The target is a putative helix-turn-helix protein from Phaeobacter.

Target sequence: MGRKSEDLLVGIGARLAITRNEIGLSQADMAQVIGVSLRAYHSYEKGYRGLPIEALVALHEKFKSDVNWILLGVKSARVEHDIEALQEFETSLDRYLAGQGITIKSEKRGAIVARWYRSLTDGKEIQMEDVYTWIELLKE

Starting minibinder sequence: SKNLSKGERRRLRYKVFKKLAKHLGLEPGSREWKALYRVLMDDPDMSDEDVRFYARVLERKGVDVDADDDD

In silico complex, binder last:
Amino acid sequence: MGRKSEDLLVGIGARLAITRNEIGLSQADMAQVIGVSLRAYHSYEKGYRGLPIEALVALHEKFKSDVNWILLGVKSARVEHDIEALQEFETSLDRYLAGQGITIKSEKRGAIVARWYRSLTDGKEIQMEDVYTWIELLKE
Amino acid sequence: SKNLSKGERRRLRYKVFKKLAKHLGLEPGSREWKALYRVLMDDPDMSDEDVRFYARVLERKGVDVDADDDD
């Protein structure tokens, strides 16, 4: 096996193990869920063998796992989805500020948007109530 | 067959964790960084042989698992 292939498979295997840990499953349970044998699953995490495409699809469908990150170590680009989410966020923020009579400096408003976006890209679902709390703290 | 003490096992795993996390580009303290720590240090499914395999791959890439992390 070439050194480039070995490095790729070890990276994939390590990120797969990270993903399983975050879900909270044993290797046996994960193998069952994604439809592979335990021995095969162990070889994927060890980086001895490449994870089959069907297993990647199962991870995404069942757990919303970031397949791009598992394969490449780079978080997925969700440009179109993020644009829609950003438009909804901006509308809600503007409506709230106007409804409360709150004025926030442009730099602080930008920091709120950036914080929201980082949470979105980290896979966290931020409630607008949390954002309103941030605004109340900042106007203080 | 090689028998490591509990302390020797944890030291090996921690060294591998540090180097593997850096190799993967994981931000210290991130969710993924913390998960890798749990995988290597606390996961009963991660055997000493698996950890040694990671160490061997890192060494082939020129990463000295036993060296201080000051590069």
């Amino acid at each position: 096996m070439g050194r480039k292939s070995e490095d790729l498979l070890v990276g994939i295997g390590a990120r797969l193990a990270i993903t399983r840990n975050e879900i909270g499953l044993s290797q046996a349970d994960m193998a069952q869920v994604i439809g592979v044998s335990l021995r095969a699953y162990h070889s994927y995490e060890k980086g001895y063998r490449g994870l089959p495409i069907e297993a990647l699809v199962a991870l995404h469908e069942k757990f919303k796992s970031d397949v791009n990150w598992i394969l490449l170590g780079v978080k997925s680009a969700r440009v179109e989805h993020d644009i829609e989410a950003l438009q909804e966020f901006e509308t809600s923020l503007d409506r709230y500020l106007a409804g409360q009579g709150i004025t926030i400096k442009s730099e602080k408003r930008g920091a709120i948007v950036a914080r929201w976006y980082r949470s979105l890209t980290d896979g966290k679902e931020i409630q607008m109530e949390d954002v309103y709390t941030w605004i109340e703290l900042l106007k203080e | 067959s090689k028998n490591l003490s509990k302390g020797e096992r944890r030291r090996l795993r921690y060294k591998v964790f540090k180097k593997l996390a850096k190799h993967l580009g994981l931000e210290p303290g991130s969710r993924e960084w913390k998960a890798l720590y749990r995988v290597l240090m606390d996961d009963p499914d991660m055997s000493d042989e698996d950890v040694r395999f990671y160490a061997r791959v890192l060494e082939r890439k020129g990463v000295d698992v036993d060296a201080d992390d000051d590069d």

Every structure described here is a model, and each reported effect on binding comes from computation rather than experiment.

The first variant makes three substitutions in the binder: histidine in place of Glu32 and glutamate in place of Arg38, both in helix 2, and isoleucine in place of Val57 in helix 3. The predicted effect is negative. Glu32 lies against the target's Ile18 and Trp69 and forms a salt bridge with its Lys75, despite the like charge of target Glu22 nearby. Histidine keeps the nonpolar contacts and hydrogen-bonds to Glu22, but gives up the salt bridge. Glu38 retains a hydrogen bond to target Asn21 without arginine's packing against it, while Ile57 touches the same residues as valine. Either loss could matter, and the starting design remains the current lead.

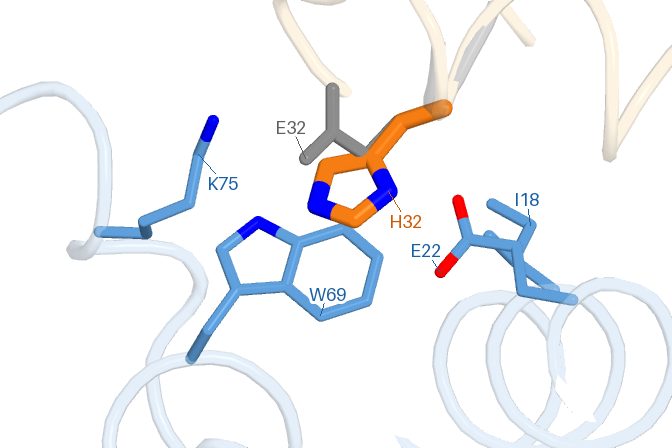
Histidine in place of Glu32 near target Ile18, Glu22, Trp69 and Lys75, with the old side chain gray, the new one orange and target residues blue. In every panel, a dashed line is a polar contact in that particular model; a bond that most other predictions lack is treated as absent in the text.

The next variant has phenylalanine in place of Tyr54, in helix 3. The modelled interface deteriorates. Tyrosine rests against the target's Val10 and Ala14 and hydrogen-bonds to the backbone of its Glu45. Phenylalanine, which lacks the hydroxyl, keeps only the Val10 contact, and binder Val57 also loses touch with target Glu6. In this setting the hydroxyl may help to seat the helix. The substitution is not kept.

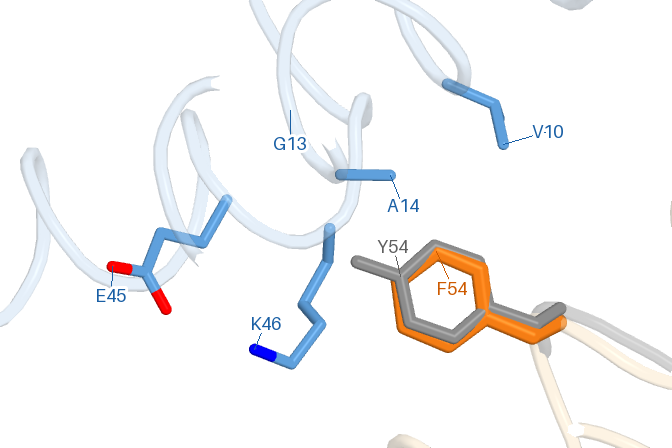
Phenylalanine in place of Tyr54, with target Val10, Ala14, Glu45 and Lys46.

Glutamine in place of Lys61, farther along helix 3, is predicted to improve binding. Lysine lies against the target's Asp7 but forms no salt bridge with it. Glutamine preserves that contact and adds a hydrogen bond to the backbone of target Arg3. A neutral amide plausibly suits a site that has both acidic and basic neighbors and an available backbone group. This variant becomes the current lead.

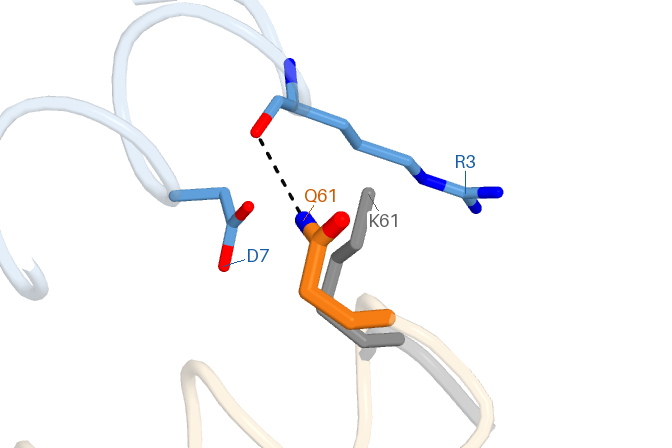
Glutamine in place of Lys61, beside target Arg3 and Asp7.

Phenylalanine in place of Tyr54 is now tested on the lead containing Gln61. Predicted binding is essentially unchanged. The hydrogen bond to the backbone of target Glu45 again disappears, and the contact with target Val10 persists. Here, however, tyrosine has no steady contact with target Ala14 to lose, which may explain the difference. The hydroxyl's value seems to depend on its surroundings. The lead keeps Tyr54.

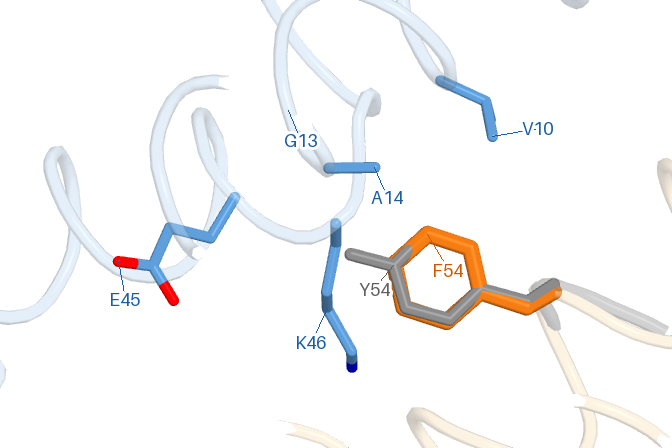
Phenylalanine in place of Tyr54 in the Gln61 background, with target Val10, Ala14 and Glu45.

With threonine in place of Val39, in helix 2, computed binding goes down sharply. Valine fits against the target's Ala17 and Asn21, whereas threonine only grazes these residues and Ile18. Binder Arg38 also stops packing against Asn21, and a new backbone hydrogen bond between binder Arg60 and target Arg3 does not compensate. Threonine is nearly the same shape as valine but exchanges a methyl group for a hydroxyl, so the site probably needs a fully nonpolar side chain. Val39 stays.

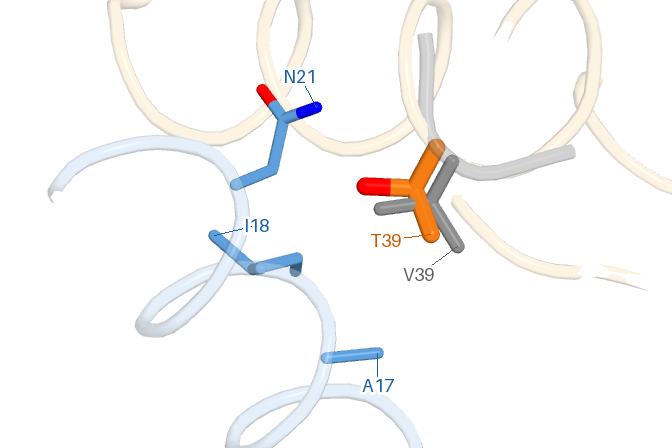
Threonine in place of Val39, facing target Ala17, Ile18 and Asn21.

The next substitution puts leucine in place of Asp45, in the loop between helices 2 and 3. Predicted binding is much weaker. Aspartate both touches the target's Gln27 and hydrogen-bonds to its backbone. Leucine still touches Gln27, but its hydrocarbon side chain cannot accept a hydrogen bond. Although binder His23 gains some contact with target Asp7, the loop appears to have lost a polar anchor. The current lead stands.

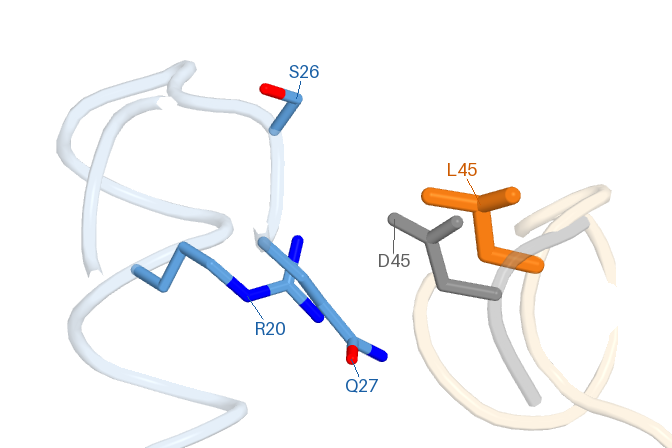
Leucine in place of Asp45, near target Arg20, Ser26 and Gln27.

Tyrosine in place of Asp45 has a strongly negative predicted effect. The ring reaches the target's Ser26 as well as Gln27, yet the backbone hydrogen bond is again missing. Taken together, the two replacements suggest that added surface cannot stand in for a short, precisely placed acceptor, whose negative charge may also suit the nearby target Arg20. Asp45 is retained.

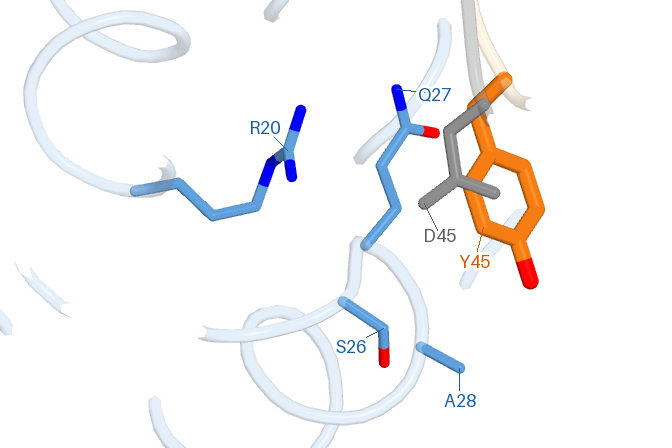
Tyrosine in place of Asp45, with target Arg20, Ser26, Gln27 and Ala28.

Another variant places tyrosine in place of Leu26, in the loop after helix 1. The modelled interface deteriorates severely. Leucine makes only marginal contact with the target's Ile18 and Trp69, but with tyrosine the binder cannot be positioned reliably at all. The larger ring might crowd the interface or disturb the binder's own fold, though the contacts cannot establish the cause. The variant is set aside.

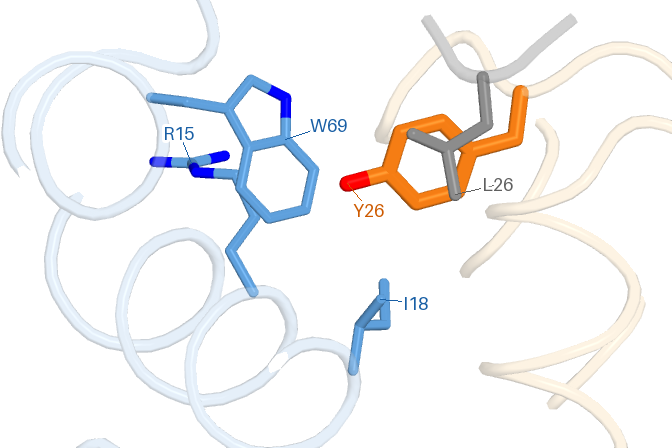
Tyrosine in place of Leu26, near target Arg15, Ile18 and Trp69.

The following variant combines leucine in place of Glu32, alanine in place of Leu36 and tryptophan in place of Phe53. Computed binding goes down. Leu32 touches the target's Glu22 and Trp69 but loses the Ile18 contact and the Lys75 salt bridge. Ala36 still meets Ile18, with a smaller side chain. In helix 3, Trp53 keeps phenylalanine's contacts with target Val10, Lys46 and Tyr48 and adds a hydrogen bond to the Lys46 backbone. Elsewhere, binder Ala35 parts from Ile18, and the hydrogen bond to target Asp7 passes from binder His23 to Gln61. Thinner coverage of Ile18 is a plausible cause, but no substitution is isolated and none is kept.

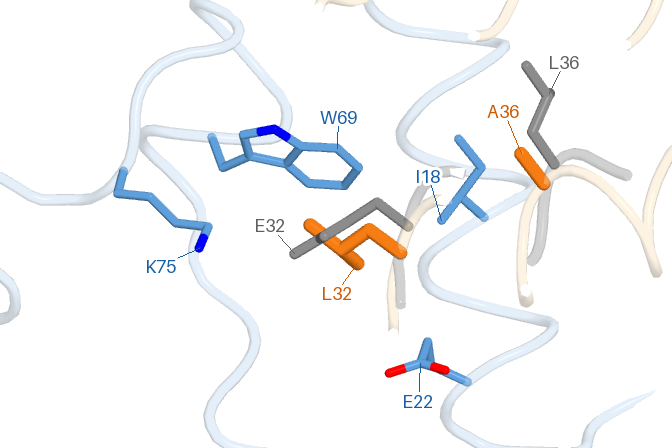
Leucine in place of Glu32 and alanine in place of Leu36, with target Ile18, Glu22, Trp69 and Lys75.

Aspartate in place of Glu32, proline in place of Val57 and tyrosine in place of Arg60 are together predicted to impair binding. Aspartate reproduces glutamate's contacts. Proline keeps the contact with target Val10 but loses Glu6, and may strain helix 3 because it lacks a backbone amide hydrogen. Tyr60 lies against target Arg3 and Asp7, but offers Glu6 a hydrogen bond where arginine made a salt bridge. Binder Arg31 also loses its salt bridge with target Glu22, and binder Tyr54 leaves Val10. The cost may be spread over these changes, and the lead is unaltered.

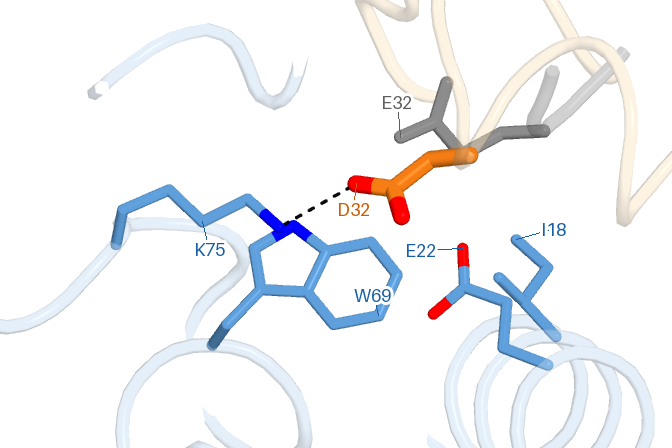
Aspartate in place of Glu32, among target Ile18, Glu22, Trp69 and Lys75.

Next come arginine in place of Glu32, tyrosine in place of Leu36 and tryptophan in place of Tyr54. Predicted binding is far weaker. Arg32 pairs with the target's Glu22 but abandons its Ile18, Trp69 and Lys75, while Tyr36 still touches Ile18. Trp54 leaves target Val10 and Glu45 for Ala14, Arg15 and Ile18. The whole binder shifts, losing the hydrogen bond from its His23 to target Asp7 and the salt bridge from its Arg31 to Glu22. Three bulkier side chains may be more than the original fit can accommodate. None is carried forward.

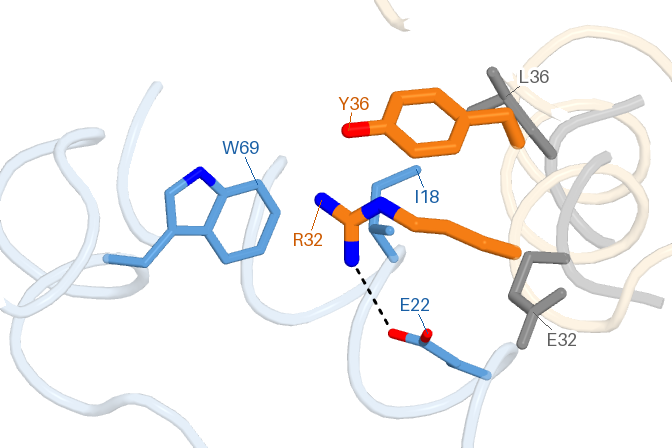
Arginine in place of Glu32 and tyrosine in place of Leu36 near target Ile18, Glu22 and Trp69, with the old binder superimposed on the new pose.

A further variant has isoleucine in place of Leu20 in helix 1, glutamate in place of Arg31 and leucine in place of Phe53. The predicted effect is strongly negative. In the lead, Leu20 only brushes target Ala14, Arg31 pairs with target Glu22, and Phe53 covers target Val10, Lys46 and Tyr48. The variant yields no dependable arrangement of the complex. Placing an acid opposite Glu22 and removing an aromatic ring could both be harmful, but their effects cannot be separated. The current lead is retained.

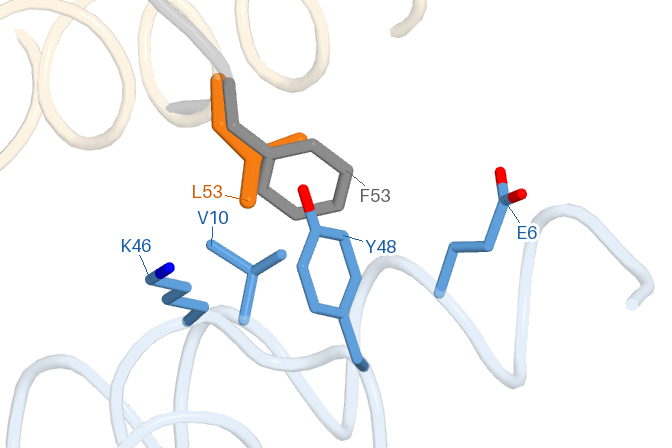
Leucine in place of Phe53, with target Glu6, Val10, Lys46 and Tyr48.

With histidine alone in place of Phe53, the modelled interface improves. Histidine gives up the contact with target Val10, stays against target Tyr48 and hydrogen-bonds to the backbone of target Lys46. The neighboring binder Tyr54 now lies against Lys46. A compact ring with a hydrogen-bond donor seems well matched to this target loop. Tryptophan made a similar bond, but its accompanying substitutions may have masked any benefit. The His53 variant becomes the current lead.

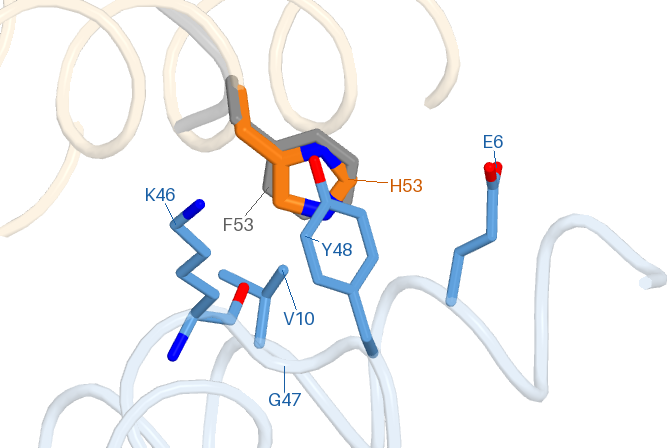
Histidine in place of Phe53, beside target Val10, Lys46, Gly47 and Tyr48.

Arginine in place of Lys15, in helix 1, leaves computed binding about where it was. Neither side chain contacts the target consistently, and the positive charge is conserved. Binder Arg31 loses its packing against target Glu22 and moves away from target Lys75, with no evident net effect. The lead keeps Lys15.

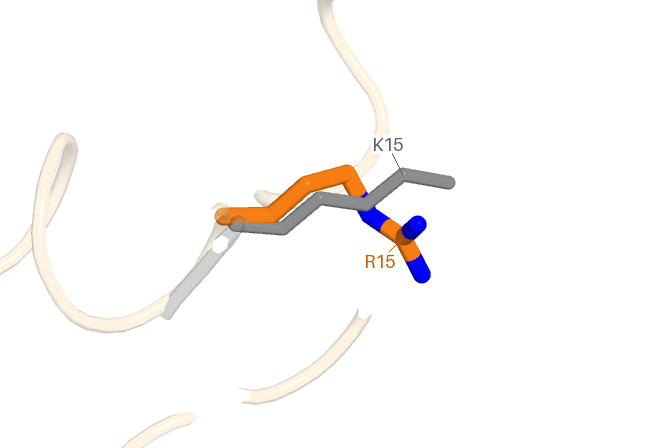
Arginine in place of Lys15, with no target residue close enough to be drawn.

For serine in place of Ala35, in helix 2, the predicted effect is neutral. Serine preserves alanine's contacts with the target's Ile18 and Glu22 and adds a hydrogen bond to Glu22, while binder Arg38 loses its packing against target Asn21. That loss, or the cost of stripping water from the hydroxyl, may cancel the gain. Ala35 remains.

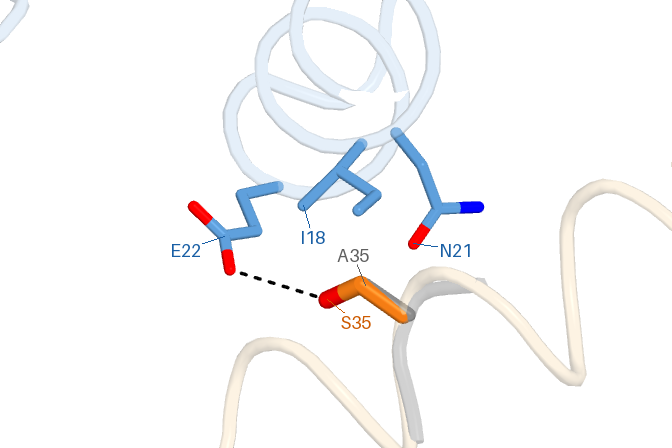
Serine in place of Ala35, facing target Ile18, Asn21 and Glu22.

The next variant carries proline in place of Lys2 near the amino terminus, phenylalanine in place of Leu40 in helix 2 and phenylalanine in place of Tyr54. Predicted binding is stronger. Positions 2 and 40 make no lasting target contact before or after. Phe54 keeps the contact with target Val10 but loses Ala14, Lys46 and the hydrogen bond to the Glu45 backbone, so the contacts do not explain the gain. Changes within the binder's own structure might contribute, but no single substitution can be credited. All three enter the current lead.

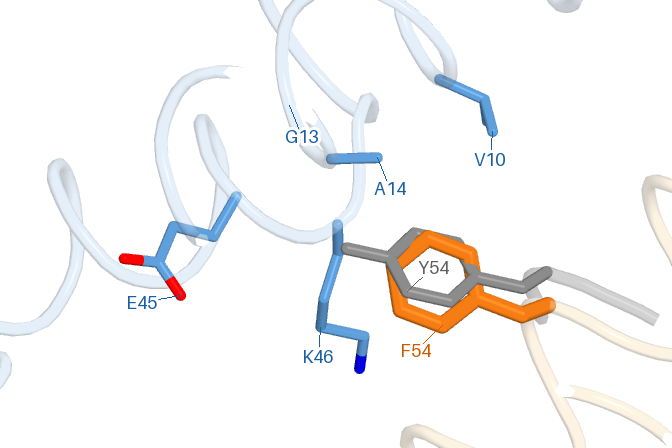
Phenylalanine in place of Tyr54 in the His53 background, with target Val10, Ala14, Glu45 and Lys46.

Methionine in place of Phe54 is predicted to impair binding. The flexible side chain lies against the target's Lys46 instead of Val10, and binder His53 loses its packing against Lys46. A new contact between binder Ala35 and target Asn21 does not offset this. A six-membered ring probably covers Val10 more effectively, and Phe54 is kept.

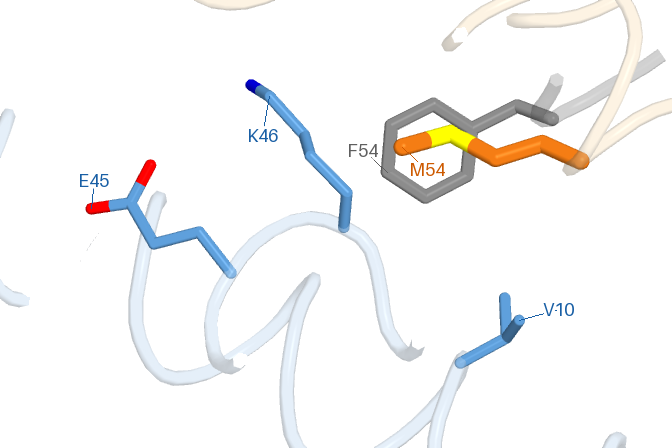
Methionine in place of Phe54, with target Val10, Glu45 and Lys46.

With proline in place of Arg38, the modelled interface deteriorates. Arginine lies along the target's Asn21 and hydrogen-bonds to it, whereas proline scarcely reaches it. Nearby contacts rearrange: binder Ala35 trades target Glu22 for a backbone hydrogen bond to Asn21, binder Val39 loses Asn21, and binder Asp43 exchanges its salt bridge with target Arg20 for a hydrogen bond to target Gln27. This pattern suggests that proline also distorts helix 2. The lead keeps Arg38.

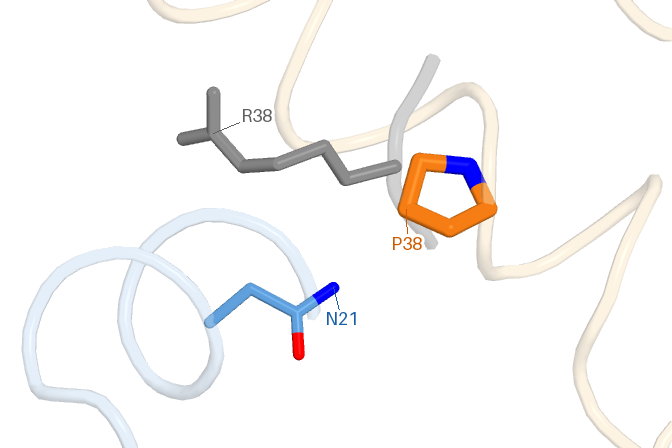
Proline in place of Arg38, beside target Asn21.

The best design overall therefore carries Pro2, Phe40, His53, Phe54 and Gln61. Its predicted binding is much stronger than that of the starting design, and its interface is modelled with confidence.

Final sequence: SPNLSKGERRRLRYKVFKKLAKHLGLEPGSREWKALYRVFMDDPDMSDEDVRHFARVLERQGVDVDADDDD

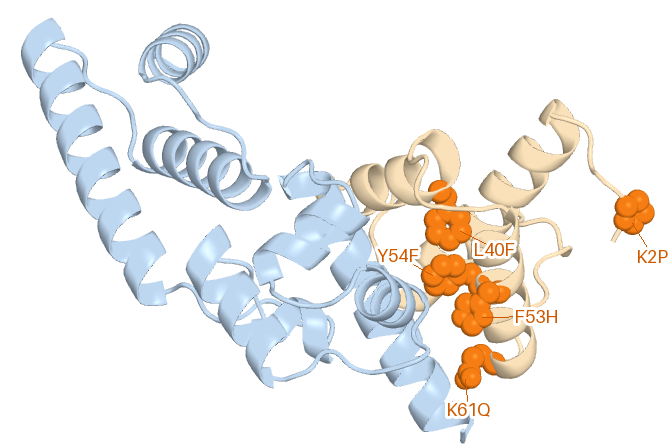
The final complex, with the target pale blue, the binder pale orange and the side chains that differ from the start as orange spheres.

Against this target, the predictions favor a modestly sized nonpolar center bordered by well-placed polar groups. In binder helix 2, Ala35 and Leu36 cover target Ile18, and position 39 needs a nonpolar side chain such as valine against target Ala17 and Asn21. Binder Arg31, Glu32 and Arg38 engage target Glu22, Lys75 and Asn21 respectively, although the case for the first two rests on combined substitutions. In the following loop, binder Asp43 and Asp45 pair with target Arg20, and position 45 favors a short acceptor for the backbone of target Gln27.

In binder helix 3, the predictions favor histidine at 53 and glutamine at 61, which bond to the backbone of target Lys46 and Arg3. Phenylalanine or tyrosine at 54 covers target Val10 together with binder Val57. Binder His23, Asp50 and Arg60 complete the edge at target Asp7, His42 and Glu6, though none is tested alone. The changes to avoid are a hydroxyl at binder position 39, large hydrophobic side chains at 45, tyrosine at 26, methionine at 54, proline within the contacting helices, and enlarging several interface residues at once.